Side-chain swaps in a nanobody against a Rhodobacterales STAS domain protein

A helical glutamate, charged among leucine and alanine neighbours, was the most distinctive residue of the site on this target, a STAS domain-containing protein from Rhodobacterales. The site also took in a strand and nearby loops.

Target sequence: MSDTTLSLDPKLDLRAAAPLKDAILELRGQDLTLDAAGVTHLGALGLQVIRAAAKTWAADGKTLDLINASNECEDQMILLGFSSKTICQWEAV

Starting nanobody (VHH): QVQLQESGGGLVQAGGSLRLSCTTSGFTSSIYAASWFRQAPGEEREFVGAIRWSSGNTDYADSVKGRFTISRDNAKNTFYLQMNSLKTEDTAVYYCAASTRANVTLSPGEYYNYWGQGTQVTVSS

Computed backbone of the complex, before any changes:
Amino acid sequence: MSDTTLSLDPKLDLRAAAPLKDAILELRGQDLTLDAAGVTHLGALGLQVIRAAAKTWAADGKTLDLINASNECEDQMILLGFSSKTICQWEAV
Amino acid sequence: QVQLQESGGGLVQAGGSLRLSCTTSGFTSSIYAASWFRQAPGEEREFVGAIRWSSGNTDYADSVKGRFTISRDNAKNTFYLQMNSLKTEDTAVYYCAASTRANVTLSPGEYYNYWGQGTQVTVSS
């Protein structure tokens, strides 16, 4: 378990992308857990922000995880090529 | 004991300016965000604006954008609300608030776990 958890907004779409980025980067430098319990819509730009965070956290040597995704949110990640297990992973081969 | 205390409220003419201060003390956890809310008699409490403590990024209600500015002074454990171009509809009790919990959106009042007592701002015509 991470010491720090960020609660995500219900709609992670175009309009949410900048606020989401700012909130995540505010917590840079530590292990971070994204709590998706309230998420009802995950758009491509919201996902891109989480993917950029995954790259940043991996480069920092810190863990980023996502928890509590609903089945609907999970389905939206799958349509975009990810899952709750993979969305925060960044492969540095 | 965590405490937030507002100061700087008072009576001001429309078109005038006023600066509110909120002094914070007793925090054992890092502040994530600080904010101002206001409540006029008979109305619901309204979000005015917020500042993310580490980055200094701000967000404002549409009704005050361009007129109000939030800032912080980490050395003094204080944050401020600078109110310019005041209107009679800005008359309210102003509350400062702080959160030690991380949320993406800063406008819902339930996200703040510490609140001040309120200070009256009255804007006369």

Every structure and every change in binding here came from computation, not experiment. Residues were numbered sequentially along each chain, not by an antibody scheme. Each swap was made in the binder, on the best design so far, called the baseline.

1. The first variant had alanine in place of Val104, in the binder's CDR3 loop. The starting design had no reliable placement on the target, so the valine's contacts were unknown. Were the binder to take on this swap, the predicted result would be a loss of binding. The variant could not be placed either, leaving the loss unexplained.

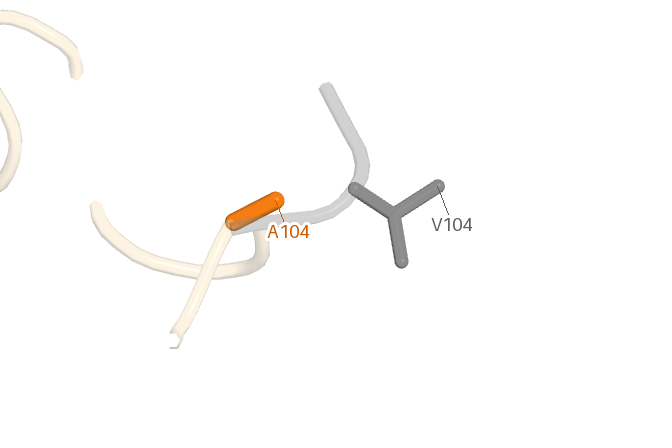
Alanine (orange) in place of Val104 (gray), with the old binder laid onto the new pose and no target residue (blue in close-ups) near enough to draw. Throughout, dashed lines are the polar contacts of just the one model drawn; the text counts only contacts that most of the models share.

2. Next came asparagine in place of Tyr32, a CDR1 residue with no assignable partners. Once this variant was considered, binding was expected to decrease relative to the baseline. Its position on the target stayed uncertain, so no contact could be blamed.

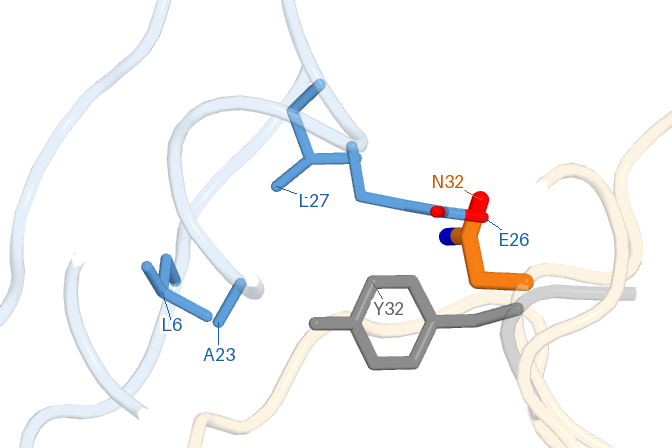
Asparagine in place of Tyr32, with target Leu6, Ala23, Glu26 and Leu27.

3. Isoleucine went in place of Arg52, in CDR2, whose contacts were likewise unknown. In this variant, predicted recognition of the target was poorer than in the baseline. The swap removed a positive charge, but no dependable structure showed whether that mattered.

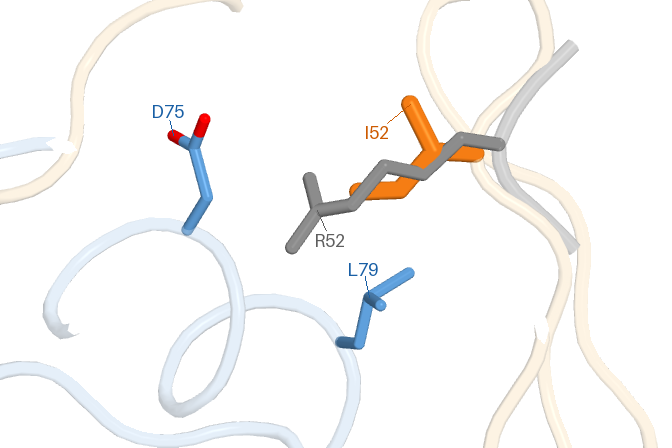
Isoleucine in place of Arg52, with target Asp75 and Leu79.

4. Leucine was tried in place of Trp53, the next CDR2 residue, also without known partners. On the matter of this swap, computed binding suffered against the baseline. The modelled complex was too doubtful to say why.

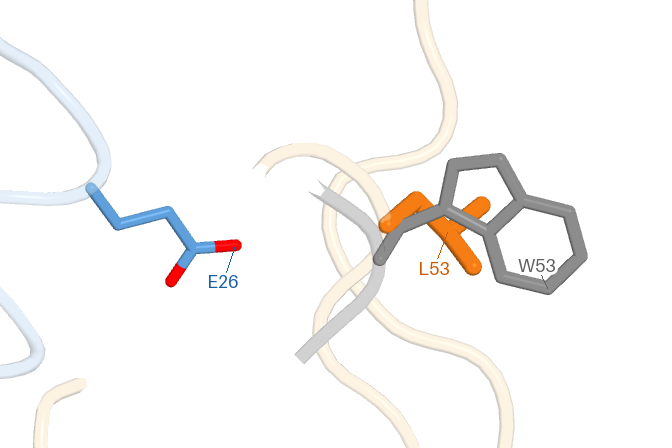
Leucine in place of Trp53, with target Glu26.

5. This variant carried leucine in place of Val104, whose surroundings remained undefined. Provided the leucine was present, the binder's hold on the target was predicted to loosen. No trustworthy pose emerged, and a larger hydrophobic group was apparently not enough in itself.

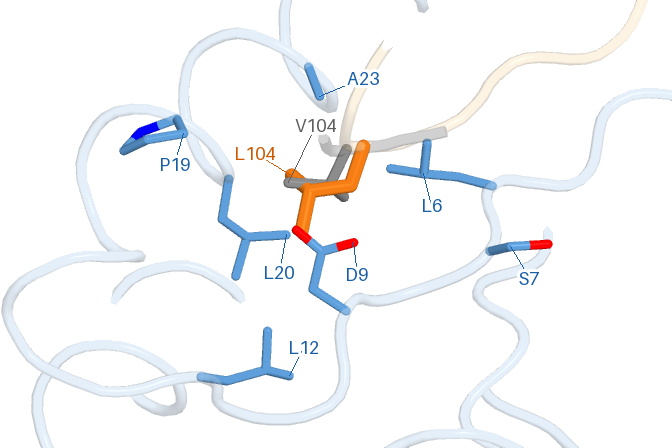
Leucine in place of Val104, with target residues including Leu12, Pro19 and Leu20.

6. Valine in place of Thr105 exchanged a hydroxyl for a methyl at a CDR3 position with unresolved contacts. In this mutant, predicted target binding was diminished. The geometry again offered no explanation, and the starting design remained the baseline.

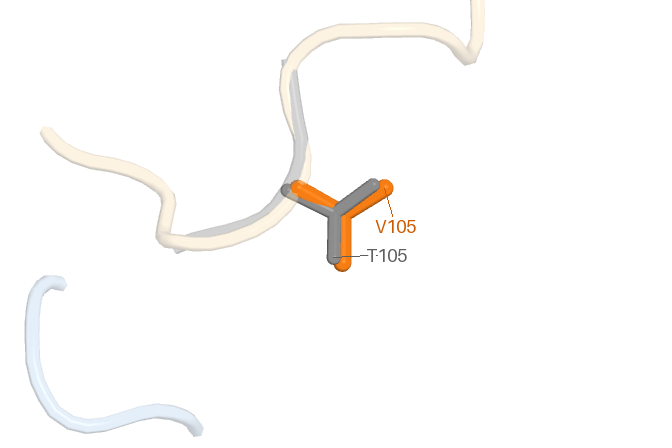
Valine in place of Thr105, with no target residue near enough to draw.

7. Methionine went in place of Val104, which still had no defined contacts. Were the binder to take on this swap, the predicted result would be a large improvement in binding. The complex was now modelled with confidence: Met104 formed a backbone-to-backbone hydrogen bond with target Ser7 and nestled against target Asp9, Leu12, Ala16, Pro19 and Leu20. Its long, flexible side chain probably fitted this mostly hydrophobic pocket where alanine was too short and branched valine and leucine were poorly shaped. This variant became the baseline.

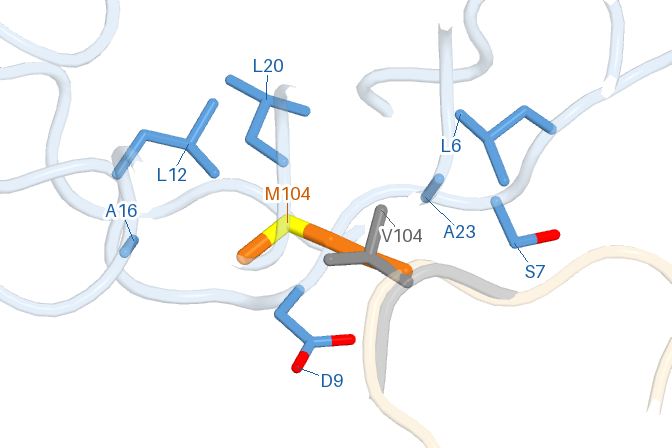
Methionine in place of Val104, with target residues including Ser7, Leu12, Ala16 and Leu20.

8. Serine was put in place of Thr105, which had hydrogen-bonded to target Asp9 and rested against it and target Pro19. Once this variant was considered, binding was expected to increase relative to the baseline. Ser105 made only a backbone hydrogen bond to Asp9, and binder Tyr111 lost its bond to that aspartate, but binder Met104 now reached target Ala23. Removing the methyl may have let the loop seat its methionine better. The swap was carried forward.

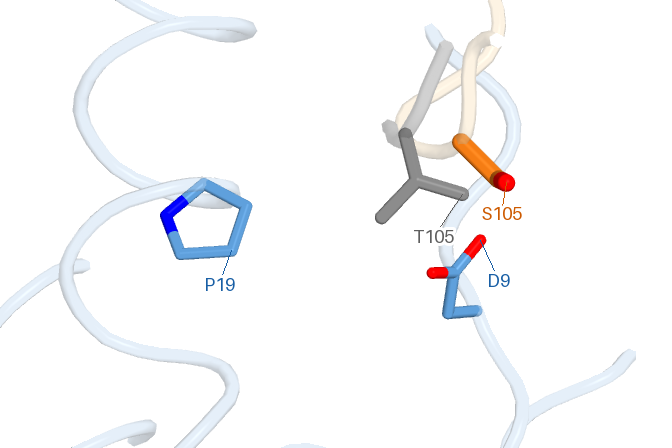
Serine in place of Thr105, with target Asp9 and Pro19.

9. Tyrosine followed in place of Ser105, whose backbone had bonded to target Asp9. In this variant, predicted recognition of the target was far poorer than in the baseline. The binder no longer had a credible placement, perhaps because the ring could not fit where the loop ran close to the target.

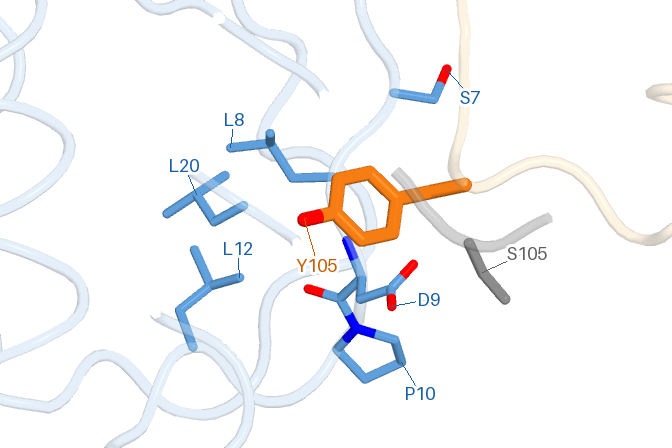
Tyrosine in place of Ser105, with target residues including Asp9, Pro10 and Leu12.

10. Serine went in place of Met104, which had paired backbones with target Ser7 and touched target Leu8, Asp9, Leu12, Ala16, Pro19, Leu20 and Ala23. As for this swap, computed binding suffered badly. Ser104 kept the Ser7 bond and added hydrogen bonds to Asp9, but packed against Leu20 alone. Binder Ser105 and Tyr111 also gained bonds to Asp9, as did binder Arg52 to the Pro19 backbone. These polar contacts, which must compete with water, apparently could not replace a filled hydrophobic pocket.

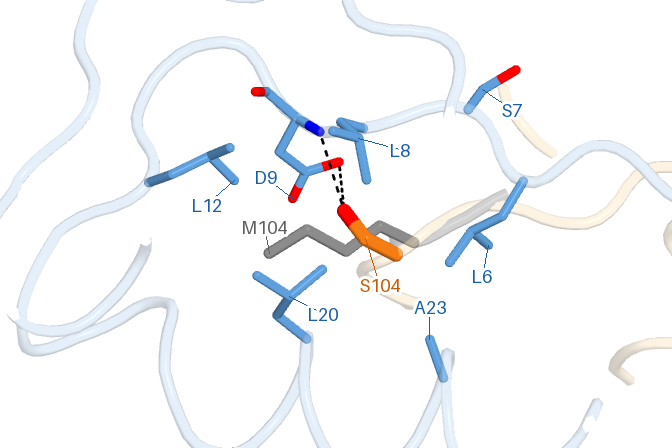
Serine in place of Met104, with target residues including Ser7, Asp9 and Leu20.

11. Methionine was tried in place of Tyr32, which had hydrogen-bonded to the backbone of target Ala23 and lain against target Glu26 and Leu27. Provided this methionine was present, the binder's hold was predicted to loosen sharply. Met32 only grazed Glu26 and Leu27. Binder Arg52 and Asn57 lost contact with target Asp22, and binder Trp53 lost its backbone bond to Glu26, suggesting that the tyrosine also steadied CDR2 on the helix.

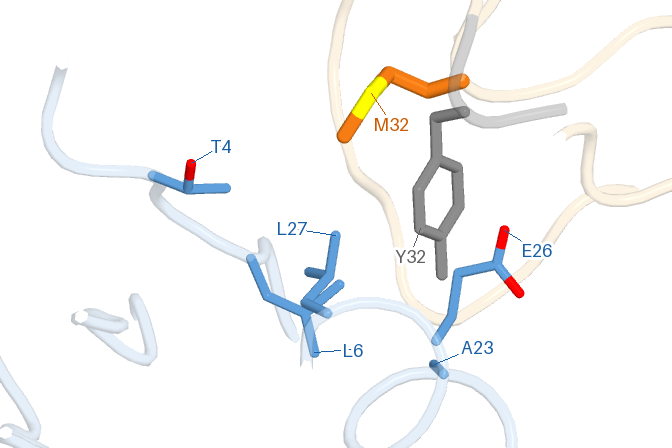
Methionine in place of Tyr32, with target residues including Ala23, Glu26 and Leu27.

12. Phenylalanine came in place of Arg52, which had stretched along target Asp22, Ala23 and Glu26. In this mutant, predicted target binding was greatly diminished. No reliable pose remained. A flexible, positive side chain plausibly suited this acidic stretch of helix better than a rigid, uncharged ring.

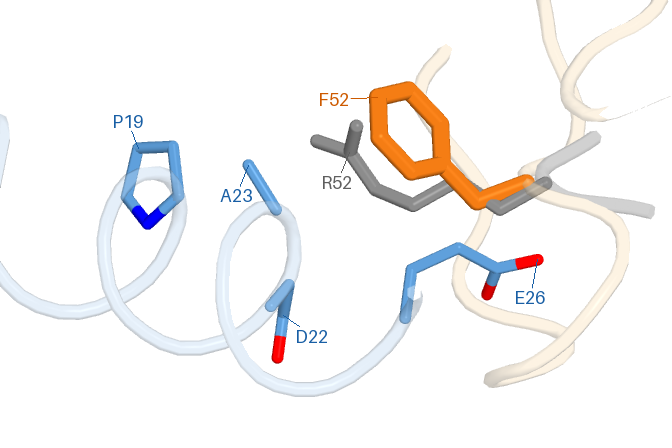
Phenylalanine in place of Arg52, with target Pro19, Asp22, Ala23 and Glu26.

13. Arginine went in place of Ser54, a CDR2 residue whose only contact had been a backbone hydrogen bond to target Glu26. Were the binder to adopt it, the expected result would be an improvement in binding. Arg54 kept that bond, leaned on Glu26 and hydrogen-bonded to the backbones of target Glu26 and Arg28. A larger polar side chain may have suited the end of the helix, though the added contacts were not necessarily the cause. This became the new baseline.

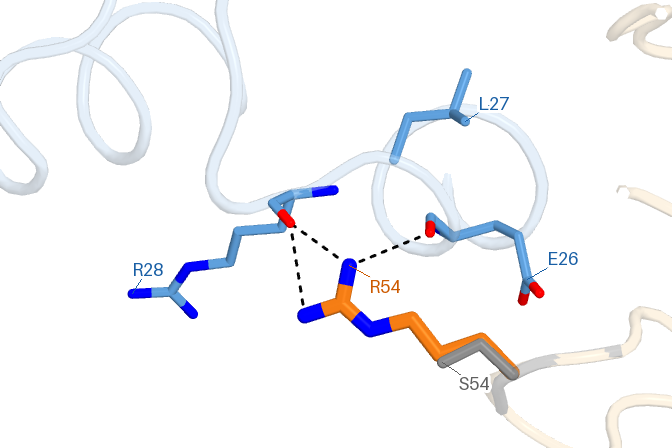
Arginine in place of Ser54, with target Glu26, Leu27 and Arg28.

14. Leucine was put in place of Tyr32, the partner of the target's Ala23 backbone, Glu26 and Leu27. Once this variant was considered, binding was expected to fall far below the baseline. Leu32 merely brushed Glu26 and Leu27, and binder Asn57 parted from target Asp22. As with methionine here, hydrophobicity seemed no substitute for a ring tipped with a hydroxyl.

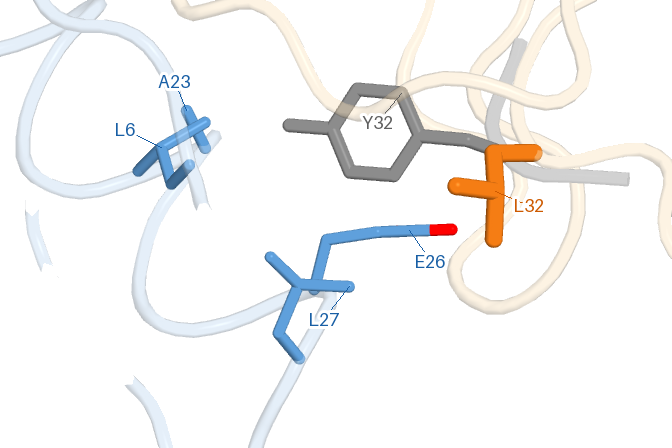
Leucine in place of Tyr32, with target Leu6, Ala23, Glu26 and Leu27.

15. Asparagine came in place of Arg54, which had engaged target Glu26 and the backbone of target Arg28. In this variant, predicted recognition was about equal to that of the baseline, so arginine stayed. Asn54 kept only its backbone bond to Glu26, just as serine had. The contacts therefore did not explain why asparagine roughly matched arginine when serine had not.

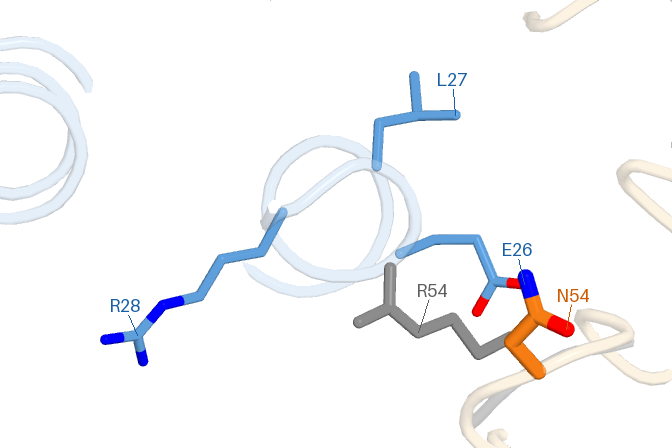
Asparagine in place of Arg54, with target Glu26, Leu27 and Arg28.

16. Tyrosine went in place of Met104, which had filled the pocket around target Leu12, Ala16 and Leu20. On the matter of this swap, modelled binding suffered severely. The binder could no longer be placed with confidence, and the ring was probably too broad and stiff for the pocket.

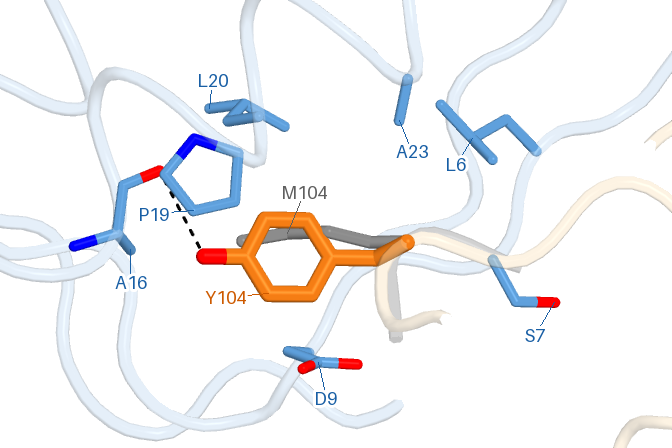
Tyrosine in place of Met104, with target residues including Ala16, Pro19 and Leu20.

17. Aspartate was tried in place of Arg52, which had rested on target Asp22, Ala23 and Glu26. Provided the aspartate was present, the binder's hold was predicted to loosen drastically. No convincing pose survived, possibly because the two target carboxylates repelled the new negative charge.

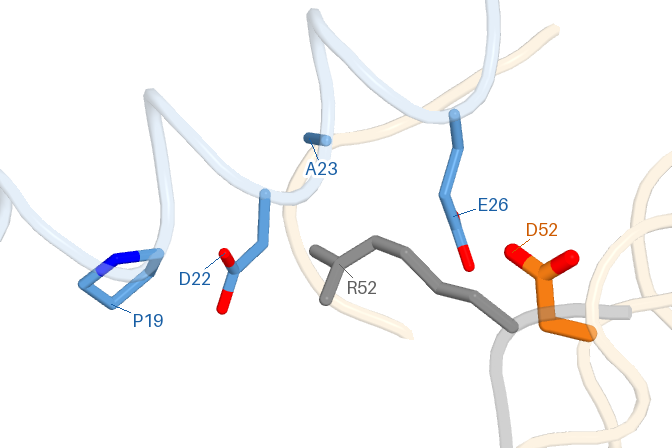
Aspartate in place of Arg52, with target Pro19, Asp22, Ala23 and Glu26.

The best design overall was variant 13, which combined Met104, Ser105 and Arg54. It had a confidently modelled interface and was predicted to bind far better than the start.

Its sequence: QVQLQESGGGLVQAGGSLRLSCTTSGFTSSIYAASWFRQAPGEEREFVGAIRWRSGNTDYADSVKGRFTISRDNAKNTFYLQMNSLKTEDTAVYYCAASTRANMSLSPGEYYNYWGQGTQVTVSS

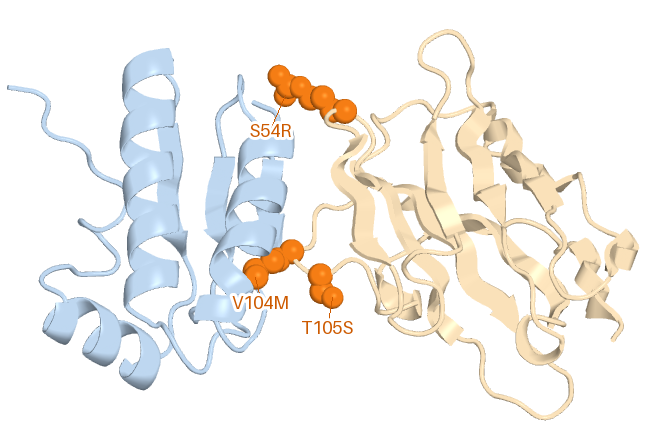
The whole final complex, with the target pale blue, the binder pale orange and the side chains that differ from the start as orange spheres.

The predictions favored a binder that gripped two neighbouring patches. In CDR3, the backbones of Ala102 and Met104 paired with target Ser7, while position 104 wanted a long, unbranched hydrophobic side chain for the pocket between strand and helix. Methionine served, whereas the small, branched and aromatic alternatives fared worse. Position 105 did best with a small serine, and a bulky ring there was something to avoid.

On the target helix, the predictions favored binder Tyr32, with its ring and hydroxyl, over aliphatic replacements. They also favored binder Arg52 beside target Asp22 and Glu26, rather than a hydrophobic or acidic residue. The backbones of binder Trp53, Arg54 and Ser55 converged on Glu26, helped by the Ser55 hydroxyl. Tryptophan outranked leucine at 53, though only in a design of uncertain pose, while position 54 accepted arginine or asparagine about equally.